Target: transcription elongation factor GreA/GreB C-terminal domain-containing protein, from Alphaproteobacteria.

Target sequence: MTDASRPPIHLIDTEAERLGDLALAAEARLPEAAGLLLREIERAAVHAAESFPQGVVRMGARVDFVDEGTGARRTVELVYPPEADIGAGKLSILSLVGAGLIGLAEGQTIRWPDRSGAERLLKIERVLFGQD

Starting nanobody binder, numbered sequentially along the chain: QVQLVESGGGLVQAGGSLRLSCAASGLTFSTYITGWFRQAPGKEREFVAAILADGSTQYADSVKGRFTISRDNSKNTQYLQMNSLKPEDTAVYYCAADRDDIGGSDGSGYYWGQGTQVTVSS

Predicted structure:
């Protein structure tokens, strides 16, 4: 019911399936992030990989975004949990921020909780996918 | 109000060991990404070690195999065991908890302790 007030998101069909399986498997360990990710998957427009829109966050993308609550600009690479690496800026999809970024397009903003439960706006500035 | 209080720093000879502690109040460590950063004179604060939300640990390359992070949730305290210390490990060490759940290596969006000095003499 609340999804009508959120920007639409877009997922690759095979990624939506894998992310759903991942979130269900992690639900007991990471209930907050897994739950948020499942809600985003349920509302997503799903595409074949070859027709996936440009400038949309997908797994493996590097994402420049702004946390409008603090004004900070950040860059992360969105990865599956075994690939997470704080030193290399690789952010797990099973984090609160990771679950909020997936499927958003450049210029989109989403209202999203931080660890304290307070909401802030995360705005996508740039999405890069591939090694160049 | 969140407070992170480090202890256990000091002067030690190269090859020696130290164990740092950080007790938290105003938040529960087990629900956060928590870790340690350090800042040497004239350098930017750098990532050292973390415990992620799923309980796994990560380390900066410069400390892998020598440092071990751990957490005792019943005491709301995390630890950094530092073995085989080198003069290059000399720094102020900071306890950190990731308020924004980003896990950034630049340290933005964390709660911070006051820091504890570690000095490794050659």
């Amino acid at each position: 019911m609340t999804d009508a007030s959120r920007p639409p998101i877009h997922l690759i069909d095979t990624e939506a399936e894998r992310l759903g399986d991942l979130a269900l498997a992690a639900e007991a360990r990471l209930p907050e992030a897994a739950g948020l990710l499942l809600r985003e998957i349920e509302r997503a427009a799903v595409h074949a990989a070859e027709s996936f829109p440009q400038g949309v966050v997908r797994m493996g993308a590097r994402v420049d975004f702004v946390d409008e609550g603090t004004g900070a600009r950040r860059t992360v690479e969105l990865v599956y949990p075994p690939e997470a690496d704080i030193g290399a800026g690789k952010l797990s999809i099973l984090s609160l921020v990771g679950a909020g970024l997936i499927g958003l397009a450049e210029g989109q903003t989403i209202r999203w909780p931080d660890r304290s439960g307070a909401e802030r706006l995360l705005k996508i500035e740039r999405v890069l996918f591939g090694q160049d | 109000q969140v407070q992170l209080v480090e202890s256990g720093g000091g002067l030690v000879q190269a090859g020696g060991s130290l164990r740092l502690s950080c007790a938290a109040s105003g938040l529960t460590f087990s629900t956060y990404i928590t870790g340690w950063f350090r800042q040497a004179p004239g350098k930017e604060r750098e990532f050292v070690a973390a415990i992620l939300a799923d309980g796994s640990t990560q380390y900066a390359d410069s400390v892998k195999g020598r440092f071990t992070i751990s957490r005792d949730n019943s005491k709301n305290t995390q630890y950094l065991q530092m073995n085989s210390l080198k003069p290059e490990d000399t720094a102020v060490y900071y306890c950190a908890a990731d308020r924004d759940d980003i896990g950034g290596s630049d340290g933005s969006g964390y709660y911070w302790g006051q820091g504890t000095q570690v000095t490794v003499s050659s």

All structures and outcomes described here are computed predictions, not experimental measurements.

## Trial 1

Ala53→Asp + Ser108→Glu is applied to the starting binder, the first baseline. Ala53 in CDR2 grazes target Leu30, and Ser108 in CDR3 hydrogen-bonds to target Arg74.

The pair is predicted to be tolerated, without clear gain, so the baseline stays. Asp53 forms a salt bridge with target Arg115, Glu108 lies against target Arg74 with a backbone hydrogen bond, and binder Leu52 meets target Ile86. Why these added contacts bring no benefit is unclear.

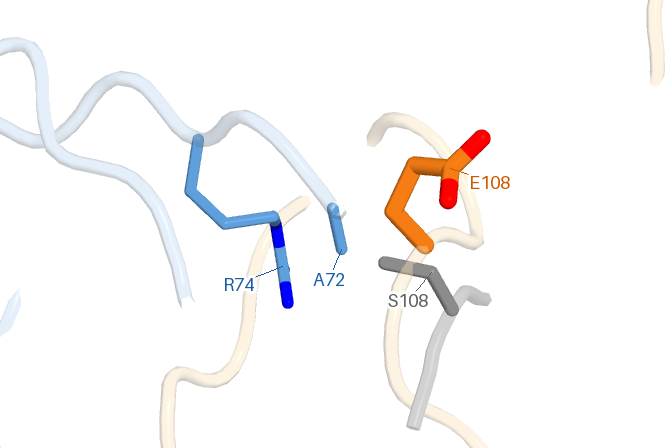
Ser108→Glu beside target Ala72 and Arg74, with the old side chain gray, the new one orange and target residues blue. Only one of the repeated predictions is pictured each time, with dashes for its possible hydrogen bonds; the description keeps to bonds found in a majority of the models.

## Trial 2

In Tyr32→Pro + Gly103→Arg, the CDR1 tyrosine rests against target Arg115, while the CDR3 glycine brushes target Ile86.

The variant is a far poorer predicted binder and is dropped. It cannot be placed reliably on the target. Proline may distort CDR1, or arginine may crowd a turn that needs glycine.

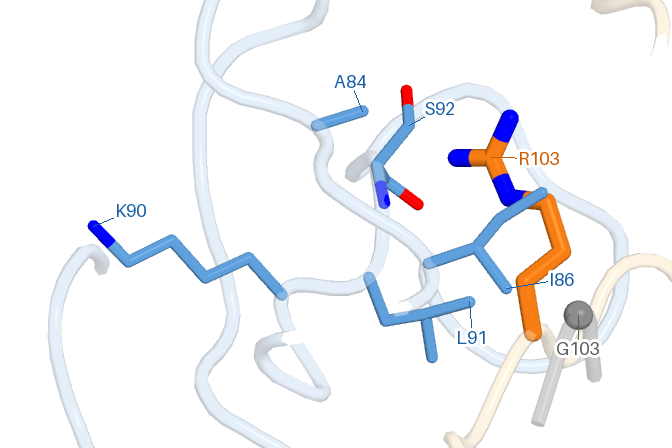
Gly103→Arg with target Ala84, Ile86, Lys90, Leu91 and Ser92.

## Trial 3

Tyr32→His + Gly104→Ala changes the same tyrosine on target Arg115, along with a CDR3 glycine at the edge of target Ile86.

The modelled interaction is essentially unchanged, and the baseline stands. His32 makes only faint contact with target Arg115, as does Ala104 with target Ile86. Binder Asp98 gains a salt bridge to that arginine, perhaps offsetting the lost packing.

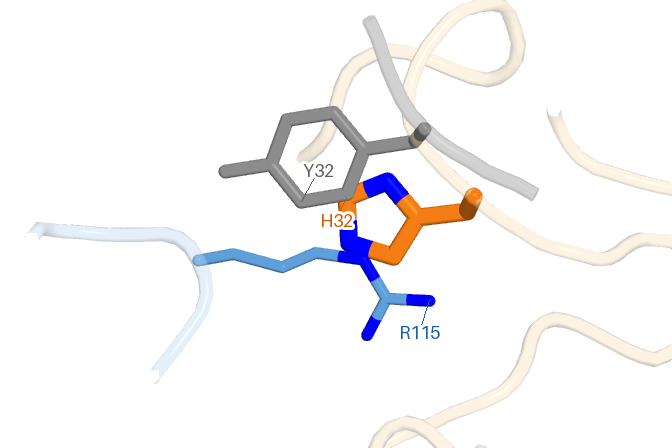
Tyr32→His next to target Arg115.

## Trial 4

Next comes Gln58→Asn + Ser108→Glu. Gln58 in CDR2 hydrogen-bonds to the target backbone at Ala84 and Ile86 and leans on Asp85 between them. Ser108 hydrogen-bonds to target Arg74.

This is a better predicted binder and becomes the baseline. Asn58 keeps the contacts with target Asp85 and Ile86, and Glu108 lies along target Arg74. The shorter amide may fit this loop better, and an acid plausibly suits the arginine. Glu108 also appeared in neutral trial 1, but neither substitution is tested alone.

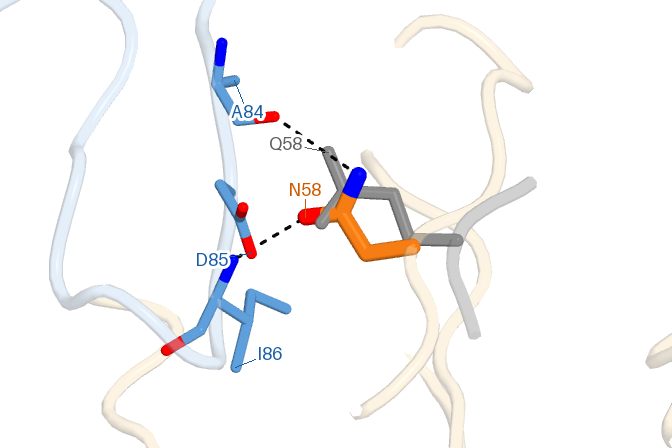
Gln58→Asn alongside target Ala84, Asp85 and Ile86.

## Trial 5

Ser56→Ile replaces a CDR2 serine that has no consistent contact with the target.

The modelled interaction gets stronger, and the substitution is kept. Ile56 only just reaches target Pro81. A nonpolar side chain probably suits the target's Pro81–Pro82 surface, though so light a contact is an incomplete explanation.

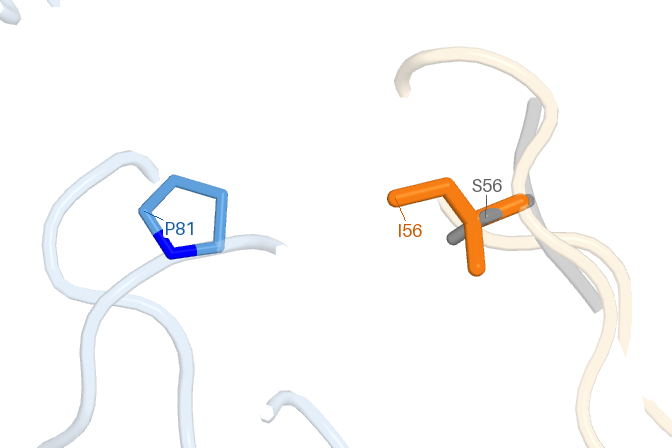
Ser56→Ile near target Pro81.

## Trial 6

Ile102→Glu + Ser105→Ala alters CDR3, where Ile102 sits against target Phe65, Arg74 and Val97, and Ser105 against target Ile86.

The pair is predicted to be advantageous and joins the baseline. Both new residues preserve the old packing, and Glu102 adds salt bridges to target Arg74 and Arg120. Binder Asp106 takes over from Asp100 in pairing with target Arg74, and binder Asp101 picks up target Ser95. Glutamate may work because its methylenes cover the nonpolar patch while its charged tip reaches the arginines, although Ala105 could also contribute.

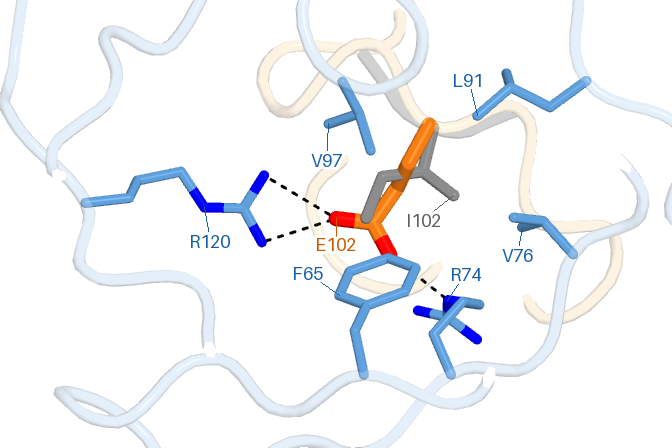
Ile102→Glu among target Phe65, Arg74, Val97 and Arg120.

## Trial 7

The substitutions are Asp54→Glu + Asp100→Trp + Gly104→Ala. Asp54 in CDR2 skims target Arg29, Leu30 and Pro81. Asp100 in CDR3 has a salt bridge and a backbone hydrogen bond with target Arg120, but lies near the like-charged target Asp114. Gly104 grazes target Ile86.

A better predicted binder results, and all three carry forward. Trp100 spreads across target Thr70, Ala72, Asp114 and Arg120. Glu54 rests on target Pro81 and hydrogen-bonds to target Ser92, while Ala104 meets target Arg74. Binder Ala53 and Arg99 also gain contacts with target Arg29 and Ser116, respectively. Trading charge repulsion for a broad aromatic surface is a plausible reason, but the individual effects cannot be separated.

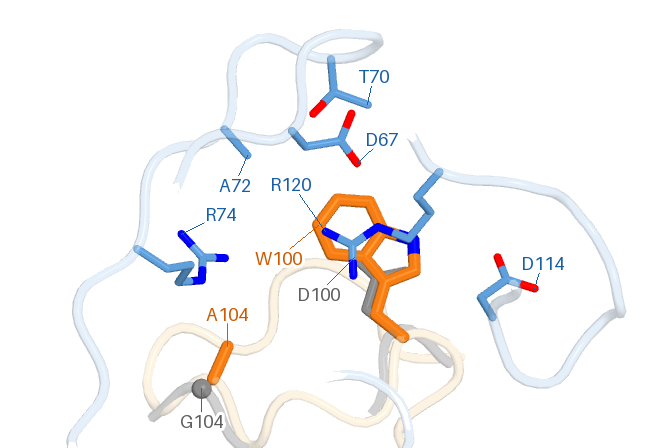
Asp100→Trp + Gly104→Ala with target Thr70, Ala72, Arg74, Asp114 and Arg120.

## Trial 8

Leu52→Gly + Ala53→Asp + Asp101→Glu + Ala104→Arg spans CDR2 and CDR3. Leu52 covers target Ala84 and Ile86, Ala53 contacts target Arg29 and Leu30, and Ala104 touches target Arg74. Asp101 nestles against target Ser95 and Leu96, hydrogen-bonds to the target backbone at Leu96 and Val97, and pairs with target Arg115.

The modelled interaction gets much weaker, so the baseline is retained. Gly52 loses contact, and Arg104 puts positive charge beside target Arg74. Glu101 keeps its salt bridge but gives up target Ser95 and the hydrogen bond to target Leu96. Binder Trp100 also leaves target Thr70 and Ala72. Together these costs apparently outweigh new salt bridges from binder Asp53 and Glu54 to target Arg29.

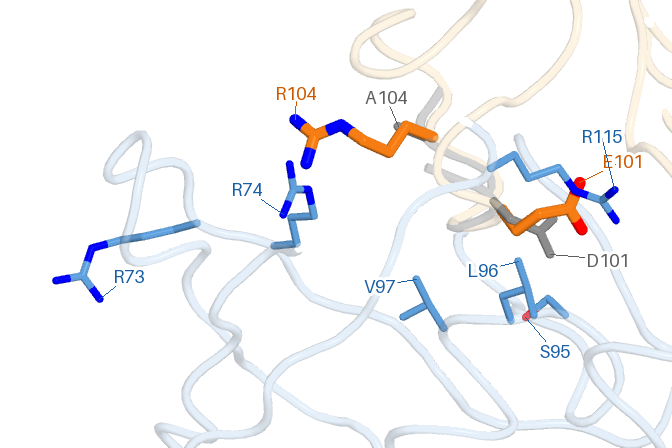
Asp101→Glu + Ala104→Arg with target Arg74, Ser95, Leu96, Val97 and Arg115.

## Trial 9

Tyr32→His + Asp106→Leu replaces the ring lying on target Arg115 and a CDR3 acid paired with target Arg74.

The combination is predicted to be severely damaging and is discarded. His32 scarcely reaches target Arg115, and Leu106 contacts target Leu122. Target Arg74 also loses its packing with binder Ala104 and the salt bridge that binder Glu108 makes in the baseline. Since His32 was tolerated in trial 3, disruption around this arginine is the likelier cause, though the baseline has since changed.

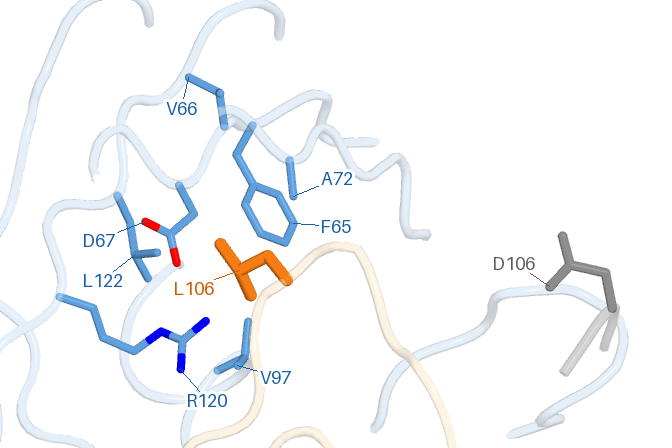
Asp106→Leu near target Phe65, Asp67, Arg120 and Leu122, with the old binder laid onto the new pose.

## Trial 10

Tyr32→Phe + Tyr110→His changes two aromatics: Tyr32 on target Arg115, and Tyr110 of CDR3, in glancing contact with target Ile86.

The result is a far poorer predicted binder, and neither substitution is kept. No dependable binding arrangement emerges, so contacts cannot explain the loss. The hydroxyl at binder position 32 or the larger, less polar ring at 110 might matter.

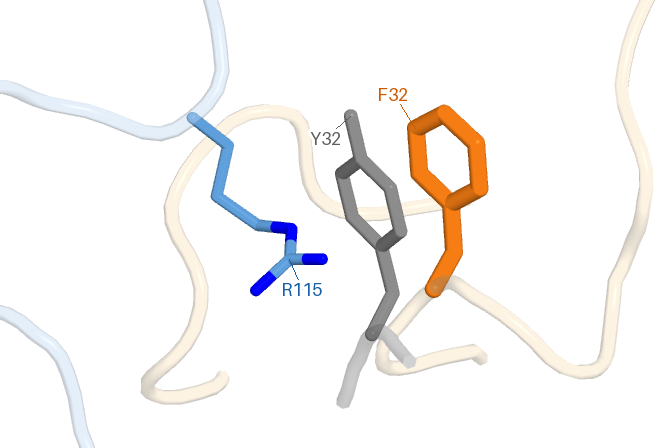
Tyr32→Phe beside target Arg115.

## Trial 11

This trial combines Thr31→Asp + Ile33→Val + Arg99→Lys + Tyr110→Trp. Thr31 in CDR1 and Arg99 in CDR3 make backbone hydrogen bonds to target Arg115. Arg99 also pairs with target Asp114 and touches target Ser116. Ile33 and Tyr110 lightly brush target Ile86.

The modelled interaction gets stronger, making this the baseline. Trp110 now packs against target Ile86, while Val33 remains peripheral. Asp31 and Lys99 keep the backbone bonds, although the salt bridge to target Asp114 disappears. Fuller coverage of the isoleucine may account for the gain, but no substitution is isolated.

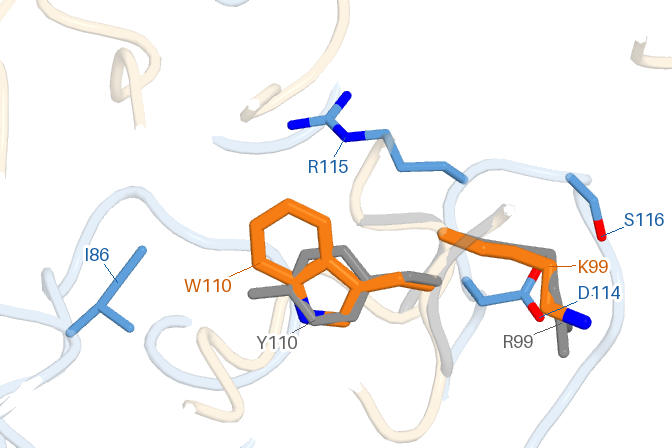
Arg99→Lys + Tyr110→Trp with target Ile86, Asp114, Arg115 and Ser116.

## Trial 12

In Asp101→Ile + Gly103→Val, the aspartate engages target Ser95, Leu96, Val97 and Arg115, and the glycine skims target Ile86 and Leu91.

This pair is predicted to be highly damaging, and the baseline holds. The variant has no trustworthy placement on the target. Isoleucine cannot supply the carboxylate's polar bonds, and valine may restrict or crowd the loop, so either could be responsible.

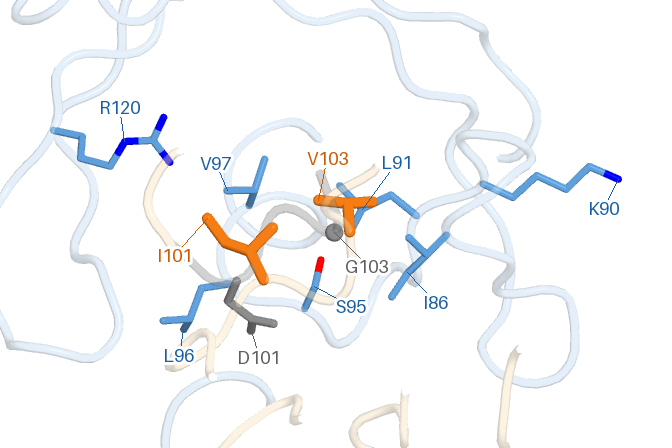
Asp101→Ile + Gly103→Val near target Ile86, Leu91, Ser95, Leu96 and Val97, with the variant laid onto the baseline's pose.

## Trial 13

Lys99→Arg + Asp101→Ser acts on CDR3. Lys99 contacts target Ser116 and the target backbone at Arg115, while Asp101 links that arginine to the target's Ser95–Val97 stretch.

The variant is a much poorer predicted binder and is set aside. Arg99 pairs with target Asp114, but Ser101 retains only faint contacts. Binder Trp100 shifts from target Thr70 and Ala72 to target Pro113 and Ala118, and binder Glu102 leaves target Phe65. Earlier baselines carried Arg99, so losing the aspartate is the more probable cause.

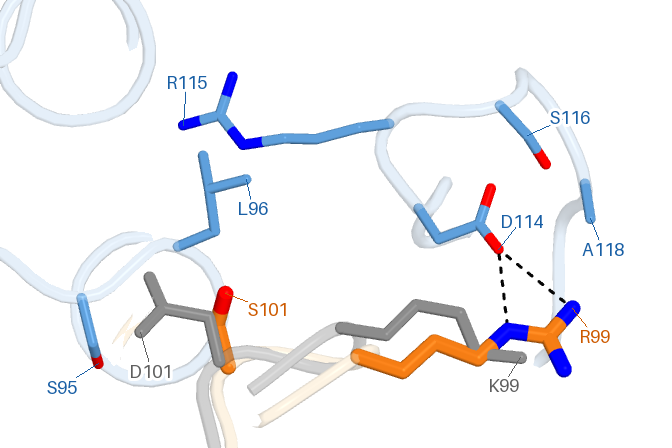
Lys99→Arg + Asp101→Ser with target Ser95, Leu96, Asp114, Arg115 and Ser116.

## Trial 14

Asp31→Glu + Asp101→Thr changes two partners of target Arg115. Asp31 reaches it through a backbone hydrogen bond, and Asp101 through a salt bridge while also holding target Ser95–Val97.

The modelled interaction gets far weaker, and the baseline is unchanged. Glu31 has no stable contact, Thr101 merely grazes target Val97, and binder Tyr32 comes away from target Arg115. As with serine, a hydroxyl seems unable to replace the carboxylate, though Glu31 may share the blame.

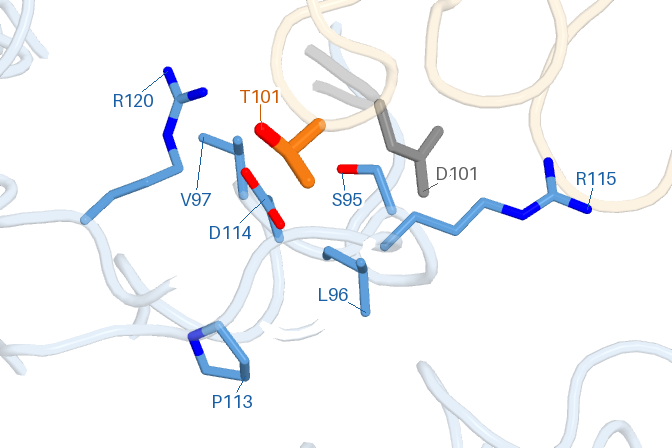
Asp101→Thr amid target Ser95, Leu96, Val97 and Arg115.

## Trial 15

For Ala104→Val + Glu108→Ile, the alanine lightly touches target Arg74 and Ile86 in the current baseline, and the glutamate forms a salt bridge with that arginine.

Together they are predicted to be very damaging and are not adopted. Val104 presses against target Arg74, Ile108 hardly reaches it, and binder Ala53 loses target Leu30. The lost charge pair is a likely cost. However, the starting binder had an uncharged Ser108, so branched nonpolar bulk at either position may matter too.

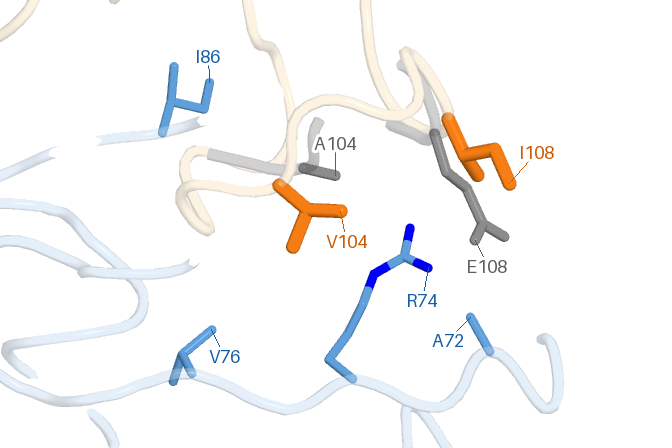
Ala104→Val + Glu108→Ile with target Ala72, Arg74, Val76 and Ile86.

## The resulting design

The best design comes from trial 11 and is a far better predicted binder than the start. It accumulates the substitutions of trials 4, 5, 6, 7 and 11, and its interface is modelled with confidence.

Final sequence: QVQLVESGGGLVQAGGSLRLSCAASGLTFSDYVTGWFRQAPGKEREFVAAILAEGITNYADSVKGRFTISRDNSKNTQYLQMNSLKPEDTAVYYCAADKWDEGAADGEGWYWGQGTQVTVSS

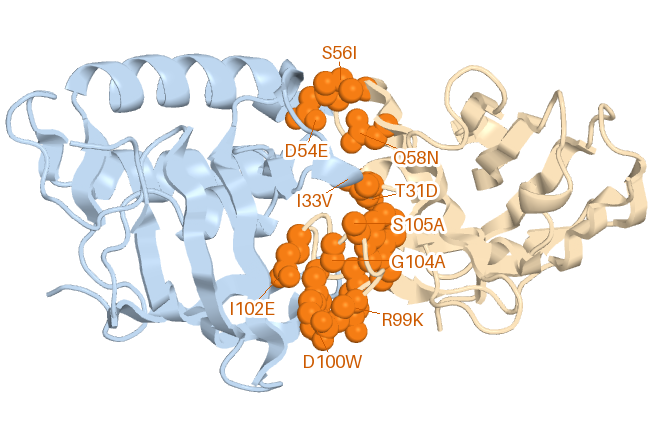
The whole final complex, with the target pale blue, the binder pale orange and side chains that differ from the start as orange spheres.

## What the predictions favor

The predictions favor an acidic CDR3 facing the target's arginines. Binder Asp101 appears central, with the length and charge to reach both target Arg115 and the target backbone at Leu96. Every variant replacing it, even with glutamate, is a far poorer predicted binder, although each carries other substitutions. Binder Glu102 bridges target Arg74 and Arg120 while covering target Phe65 and Val97, and binder Asp106 and Glu108 also pair with target Arg74.

Around these charges, the favored designs supply nonpolar packing. Binder Phe47, Leu52, Ala105 and Trp110 surround target Ile86. Binder Trp100 covers the surface by target Thr70 and Ala72, and binder Ile56, the only substitution tested alone, ends up against target Pro82. A short amide at binder position 58 suits the target backbone at Ala84 and Ile86. Target Arg115 is further held by binder Tyr32 and by backbone bonds from binder positions 31 and 99.

With the caution that the evidence comes from combined substitutions, the predictions argue against replacing binder Asp101, exchanging the acids at 106 or 108 for hydrophobic residues, or removing the side chain at 52. They also favor keeping binder position 103 as glycine, 104 small, 32 as tyrosine and 110 as a large aromatic. Extra salt bridges do not reliably strengthen the modelled interaction, so new ones are most promising where existing packing and backbone bonds survive.